Reshaping a nanobody against a HIT domain protein

The target is a HIT domain-containing protein from Actinomycetes, with this sequence: MYPSGGRGGQFGGADRRSAARSAAGSDAAVGTAARLPREVRREPIGEVPLVVSDCIFCRIVAGEIPADVVTSGERVIAFRDLNPQAPTHVLVIPREHHETVGALAAEDPKALADVVTVAAEVAAEESGGSYRLVVNTGAAAGQTVGHVHAHVLGGRSLGWPPG

The starting binder was this nanobody: QVQLQESGGGLVQAGGSLRLSCAASGRGFSDYFMGWYRQAPGKERELVATILNESLIFYADSVRGRFTIARDNAKNTVYLQMNSLNPEDTAVYYCNALRVFYSGGKGEEYWGQGTQVTVSS

Residues are numbered sequentially along each chain, without an antibody numbering scheme. The site on the target combined a hydrophobic patch (Ile56, Phe57, Ile60, Phe79, Leu82 and Leu91), a loop running from Gly63 to Asp68, and polar residues including Arg59, Asp81, Thr144 and His151. The nanobody's CDR3 lay on the patch, while residues from CDR1, CDR2 and the framework met the loop.

All structures here were computed, and each effect on binding reflects a prediction model's assessment of the interface, not a measurement. Every mutant was made from, and compared with, the parent sequence, meaning the best design up to that point.

The first mutant combined Y32W and Y102E. Tyr32 in CDR1 had no steady contact with the target, while Tyr102 in CDR3 lay against the target's Ile56, Phe57, Ile60, Phe79, Asp81, Leu82 and Leu91. Predicted affinity fell sharply, and the mutant could not be placed reliably, so the parent stayed. A glutamate among hydrophobic side chains and beside an aspartate is the likelier culprit, though the tryptophan may have contributed.

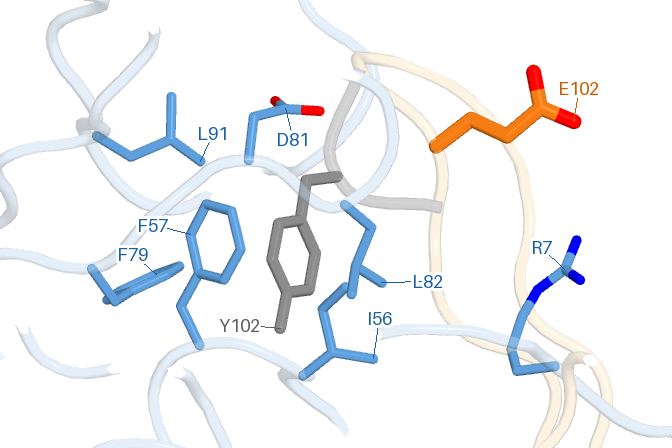
Y102E overlaid on the parent's pose, with the old side chain in gray, the new one in orange and target residues, including Phe57, Phe79 and Asp81, in blue. In every panel, a dashed line is a polar contact in that particular model; only those that persist from model to model count as bonds in the text.

Next came L98Y and Y110P, both in CDR3. Leu98 rested on the target's Ile65, and Tyr110 had no lasting contact. The pair brought a steep fall in predicted affinity and was discarded. No dependable binding mode emerged. Tyrosine may have been too bulky beside the target's Ile65, or proline may have distorted the base of CDR3.

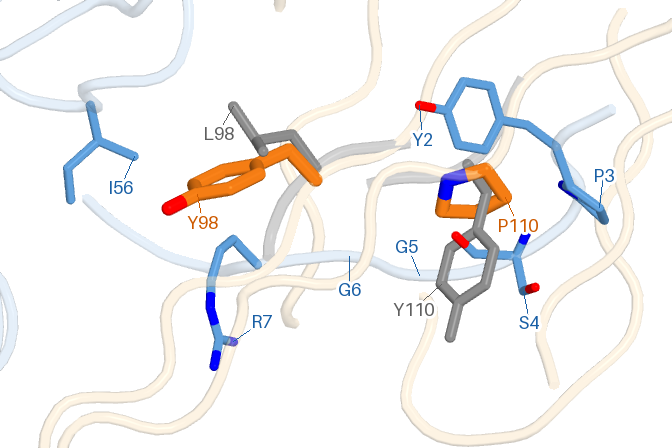
L98Y and Y110P overlaid on the parent's pose, near the target's Ile56 and residues Tyr2 to Arg7.

D31E and Y110F replaced two binder residues, Asp31 and Tyr110, that made no steady contact with the target. Predicted affinity was essentially unchanged, and the parent was retained. Neither new side chain engaged the target, as one might expect of conservative changes outside the interface. The pose shifted, with the binder's Val100 gaining the target's Ile65 and the binder's Leu56 losing the target's Pro66.

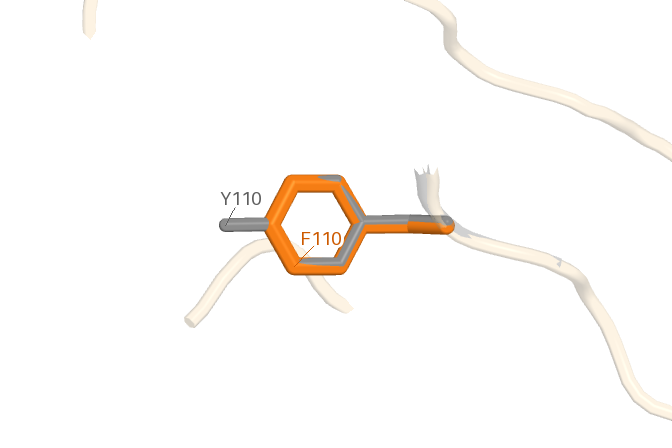
Y110F, with no target residue close enough to be drawn.

S103R and E108R put two arginines into CDR3. Ser103 had only grazed the target's Asp81, Thr144 and His151, and Glu108 had no regular partner. Predicted affinity fell a long way, and neither change was kept. With no trustworthy structure to inspect, the reason is uncertain. Arginine could in principle pair with the target's Asp81, but it may have been too long for the space serine occupied.

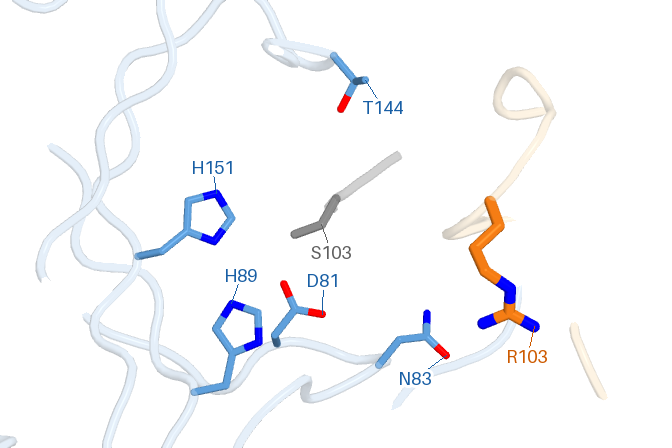
S103R overlaid on the parent's pose, among the target's Asp81, His89, Thr144 and His151.

F58Y and Y102F added a hydroxyl to one ring and removed it from another. Phe58 in CDR2 sat against the target's Pro66, and Tyr102 occupied the hydrophobic patch. Predicted affinity rose, making this mutant the parent sequence. The binder's Tyr58 now reached the target's Gly63 as well as Pro66, and Phe102 kept all of the tyrosine's partners, although the binder's Val100 lost the target's Leu82 as the pose shifted. Removing a polar group from oily surroundings could explain the gain, but so could the broader contact at position 58.

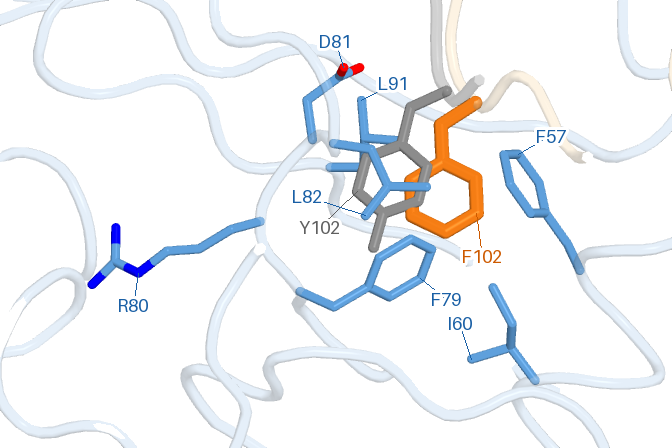
Y102F among the target's Phe57, Ile60, Phe79, Asp81, Leu82 and Leu91.

L52S and S103N followed. Leu52 in CDR2 brushed the target's Leu82, and Ser103 was still in light contact with the target's Asp81, Thr144 and His151. This time predicted affinity fell, leaving the parent in place. Yet Ser52 met the target's Pro66, Asn103 hydrogen-bonded to the target's Asp81 and His151, and the binder's Tyr37 and Thr50 both formed hydrogen bonds with the target's Glu64. The binder's Val100, however, came off the target's Ile56. Polar groups must shed water to pair up, so the new bonds may not have repaid the lost hydrophobic contact.

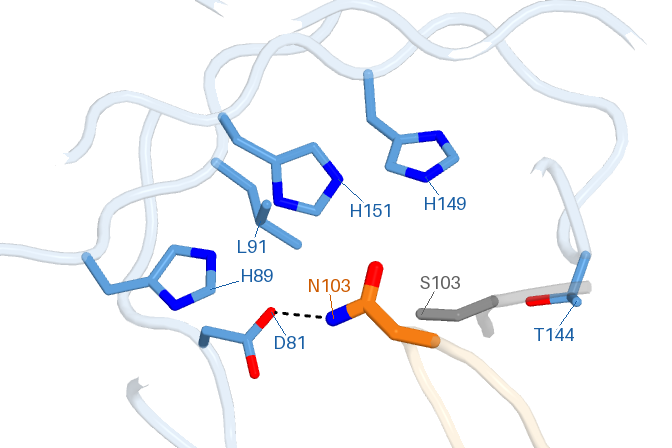
S103N beside the target's Asp81, His89, His149 and His151.

G104T gave a side chain to the binder's Gly104, whose backbone was hydrogen-bonded to the target's Thr144. Predicted affinity rose, and the threonine was carried forward. The backbone bond survived while the pose shifted. The binder's Leu52 settled onto the target's Leu82, and Phe102 exchanged the target's Ile56, Phe57 and Leu91 for Ile65 and Ala67. Since threonine added no steady contact of its own, it may have worked by restricting a flexible loop.

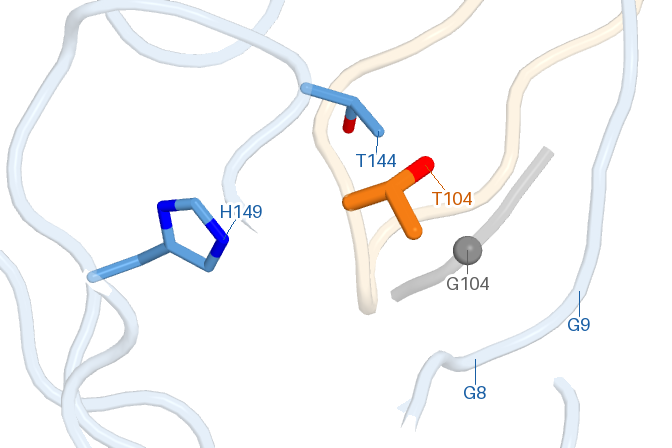
G104T near the target's Gly8, Gly9, Thr144 and His149.

T104R changed the same position, where the threonine held that backbone bond to the target's Thr144. The result was a fall in predicted affinity, so threonine stayed. Arginine preserved the bond and also leaned against Thr144, but the nanobody adopted a different pose. A compact, branched side chain may support this loop better than a long, charged one.

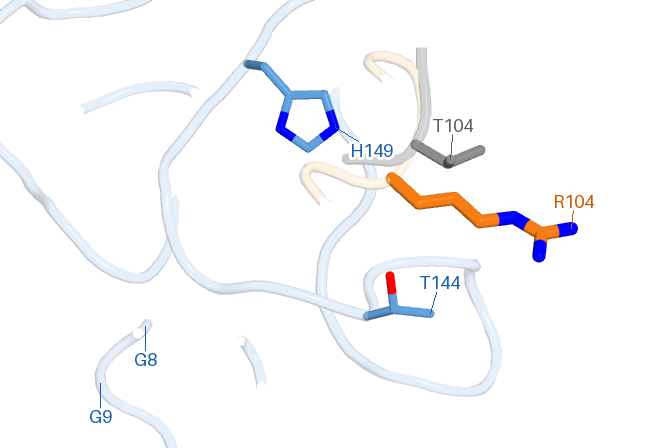
T104R near the target's Gly8, Gly9, Thr144 and His149.

F101Y and G105V altered two lightly engaged CDR3 residues. Phe101 skimmed the target's Asn83, and Gly105 lay at the edge of the target's Ile56, Phe57 and Val145. Predicted affinity fell heavily, and the mutant was set aside. In a different pose, Tyr101 and Val105 made only glancing contact with the target's Val145 and Thr144, respectively. The loop may need glycine's small size or backbone freedom at 105, though the two changes cannot be separated.

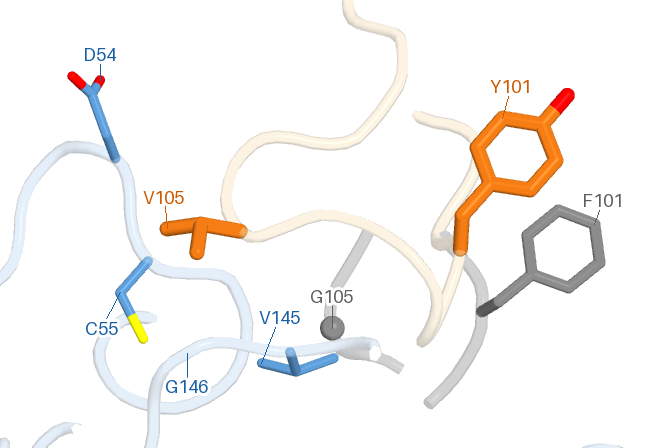
G105V and F101Y near the target's Asp54, Cys55, Val145 and Gly146.

F33W enlarged the CDR1 ring at position 33, which in this parent lay against the target's Ile65, Pro66 and Leu82. There was a large fall in predicted affinity, and phenylalanine remained. The nanobody bound in another pose, with tryptophan keeping only Pro66 of those partners. The double ring was probably too large for the space.

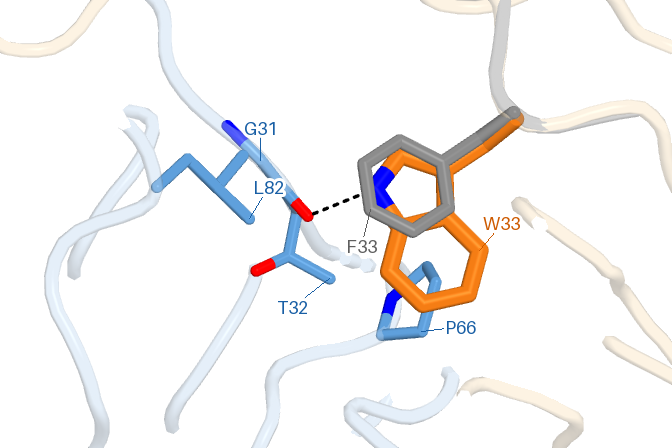
F33W near the target's Gly31, Thr32, Pro66 and Leu82.

L98S shortened the binder's Leu98, which rested on the target's Ile65. Predicted affinity fell far below that of the parent, which was retained. No convincing complex was found. Because this change came alone, it showed that the leucine mattered to the prediction despite its modest contact. It may both cover the target's Ile65 and brace the base of CDR3, and a small polar serine would do neither well.

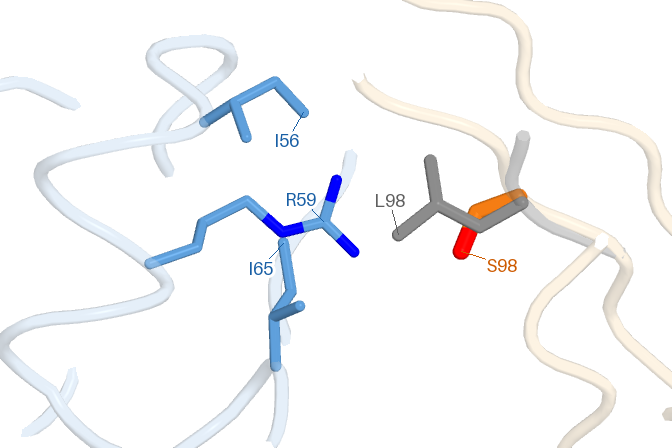
L98S overlaid on the parent's pose, near the target's Ile56, Arg59 and Ile65.

G107D placed an acid in CDR3 where Gly107 had just reached the target's Ile56. Predicted affinity fell, and the change was dropped. The aspartate pressed against Ile56 and formed no salt bridge with the target's nearby Arg59. As the pose shifted, the binder's Ser103 gained a hydrogen bond to the target's Asp81, while Phe102 lost the target's Ala67. A charge against a hydrophobic side chain was probably costly.

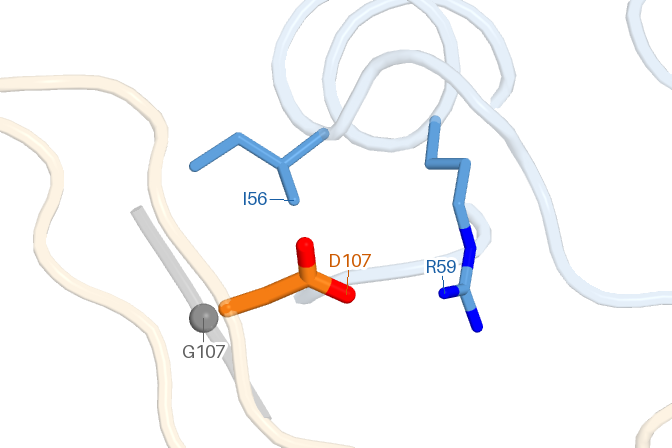
G107D beside the target's Ile56 and Arg59.

The next mutant paired F102Y with G105K. Phe102 contacted the target's Ile60, Ile65, Ala67, Phe79, Asp81 and Leu82, while Gly105 skirted the target's Ile56, Phe57 and Val145. A sharp fall in predicted affinity left the parent unchanged. In a different pose, Tyr102 traded Ile60, Ile65 and Ala67 for Phe57 and Leu91 and made a backbone hydrogen bond to the target's Thr144, which Lys105 scarcely reached. Tyrosine had been workable at 102 in the starting design, so suspicion falls more on the loss of Gly105.

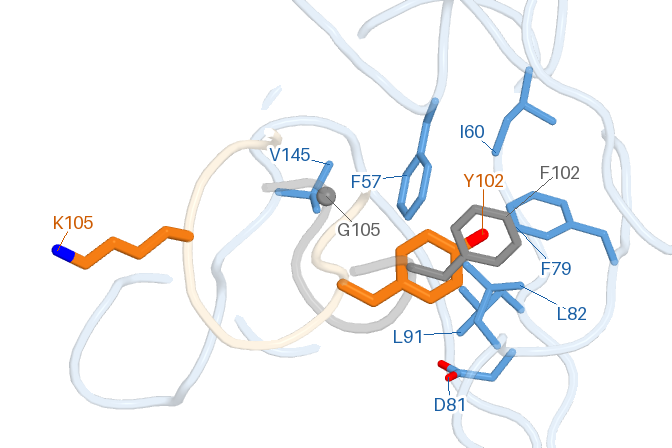
F102Y and G105K near the target's Phe57, Ile60, Phe79, Leu82 and Val145.

G107E put a longer acid in place of the binder's Gly107, at the fringe of the target's Ile56. Predicted affinity fell, so glycine was kept. Glutamate also lay against Ile56 without pairing with the target's Arg59, and the nanobody took a different pose. The two acids could have suffered from their charge, or simply from displacing a glycine that the loop needed.

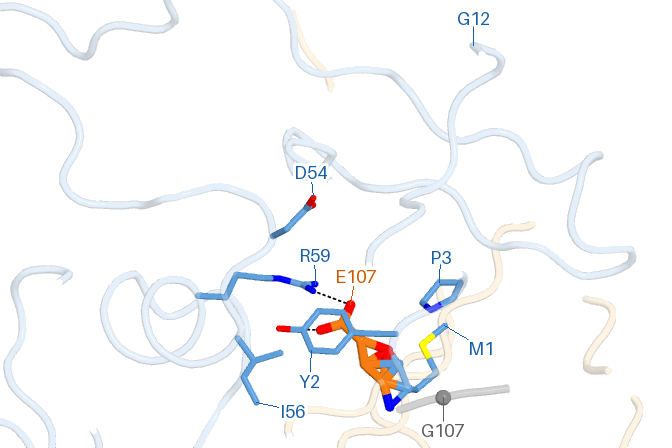
G107E near the target's Asp54, Ile56 and Arg59.

F33Y came together with F101D. Phe33 lay against the target's Ile65, Pro66 and Leu82, and Phe101 made faint contact with the target's Asn83. Predicted affinity rose, and both changes entered the parent sequence. Tyr33 gave up Leu82 but held Ile65 and Pro66, adding a hydrogen bond to the Pro66 backbone. In the shifted pose, the binder's Ser103 also bonded to the target's Asp81. These bonds may account for the gain, though neither change was tested alone. Asp101 sat close to the like-charged Asp81 of the target, so its contacts offer no explanation.

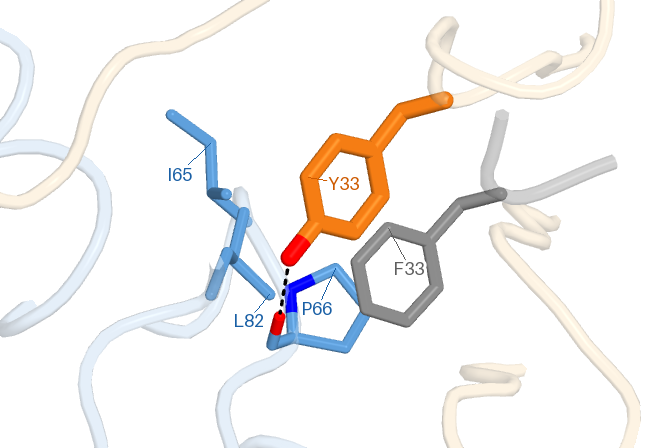
F33Y beside the target's Ile65, Pro66 and Leu82.

That mutant was the best design overall. It carried F33Y, F58Y, F101D, Y102F and G104T, had a confidently modelled interface, and was far above the starting nanobody in predicted affinity. Its sequence was: QVQLQESGGGLVQAGGSLRLSCAASGRGFSDYYMGWYRQAPGKERELVATILNESLIYYADSVRGRFTIARDNAKNTVYLQMNSLNPEDTAVYYCNALRVDFSTGKGEEYWGQGTQVTVSS

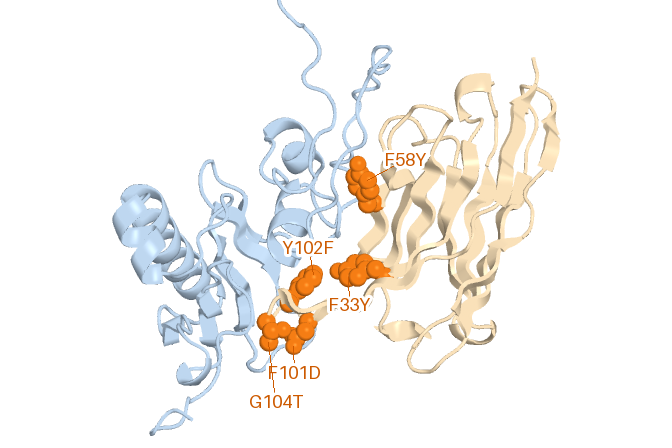
The final complex, with the target in pale blue, the binder in pale orange and the side chains that differ from the start as orange spheres.

Against this target, the predictions favor an aromatic ring at binder position 102, phenylalanine in the best design, set among the target's Ile60, Ile65, Ala67, Phe79 and Leu82. They also favor covering the target's Ile65 and Pro66, with leucine at binder position 98 and single rings at 33 and 58, supported by the binder's Thr50 and Leu56. Tyrosine at 33 can additionally bond to the target's backbone.

Around that core, the favored design has a small serine at 103 bonding to the target's Asp81, His149 and His151, a threonine at 104 whose backbone bonds to the target's Thr144, and Tyr37 and Glu109 engaging the target's Arg59. The predictions argue against tryptophan at 33, serine at 98, arginine at 104 and acids at 107. Less certainly, because those changes came in pairs, they discourage a charge at 102, a larger residue at 103 and any replacement of the glycine at 105.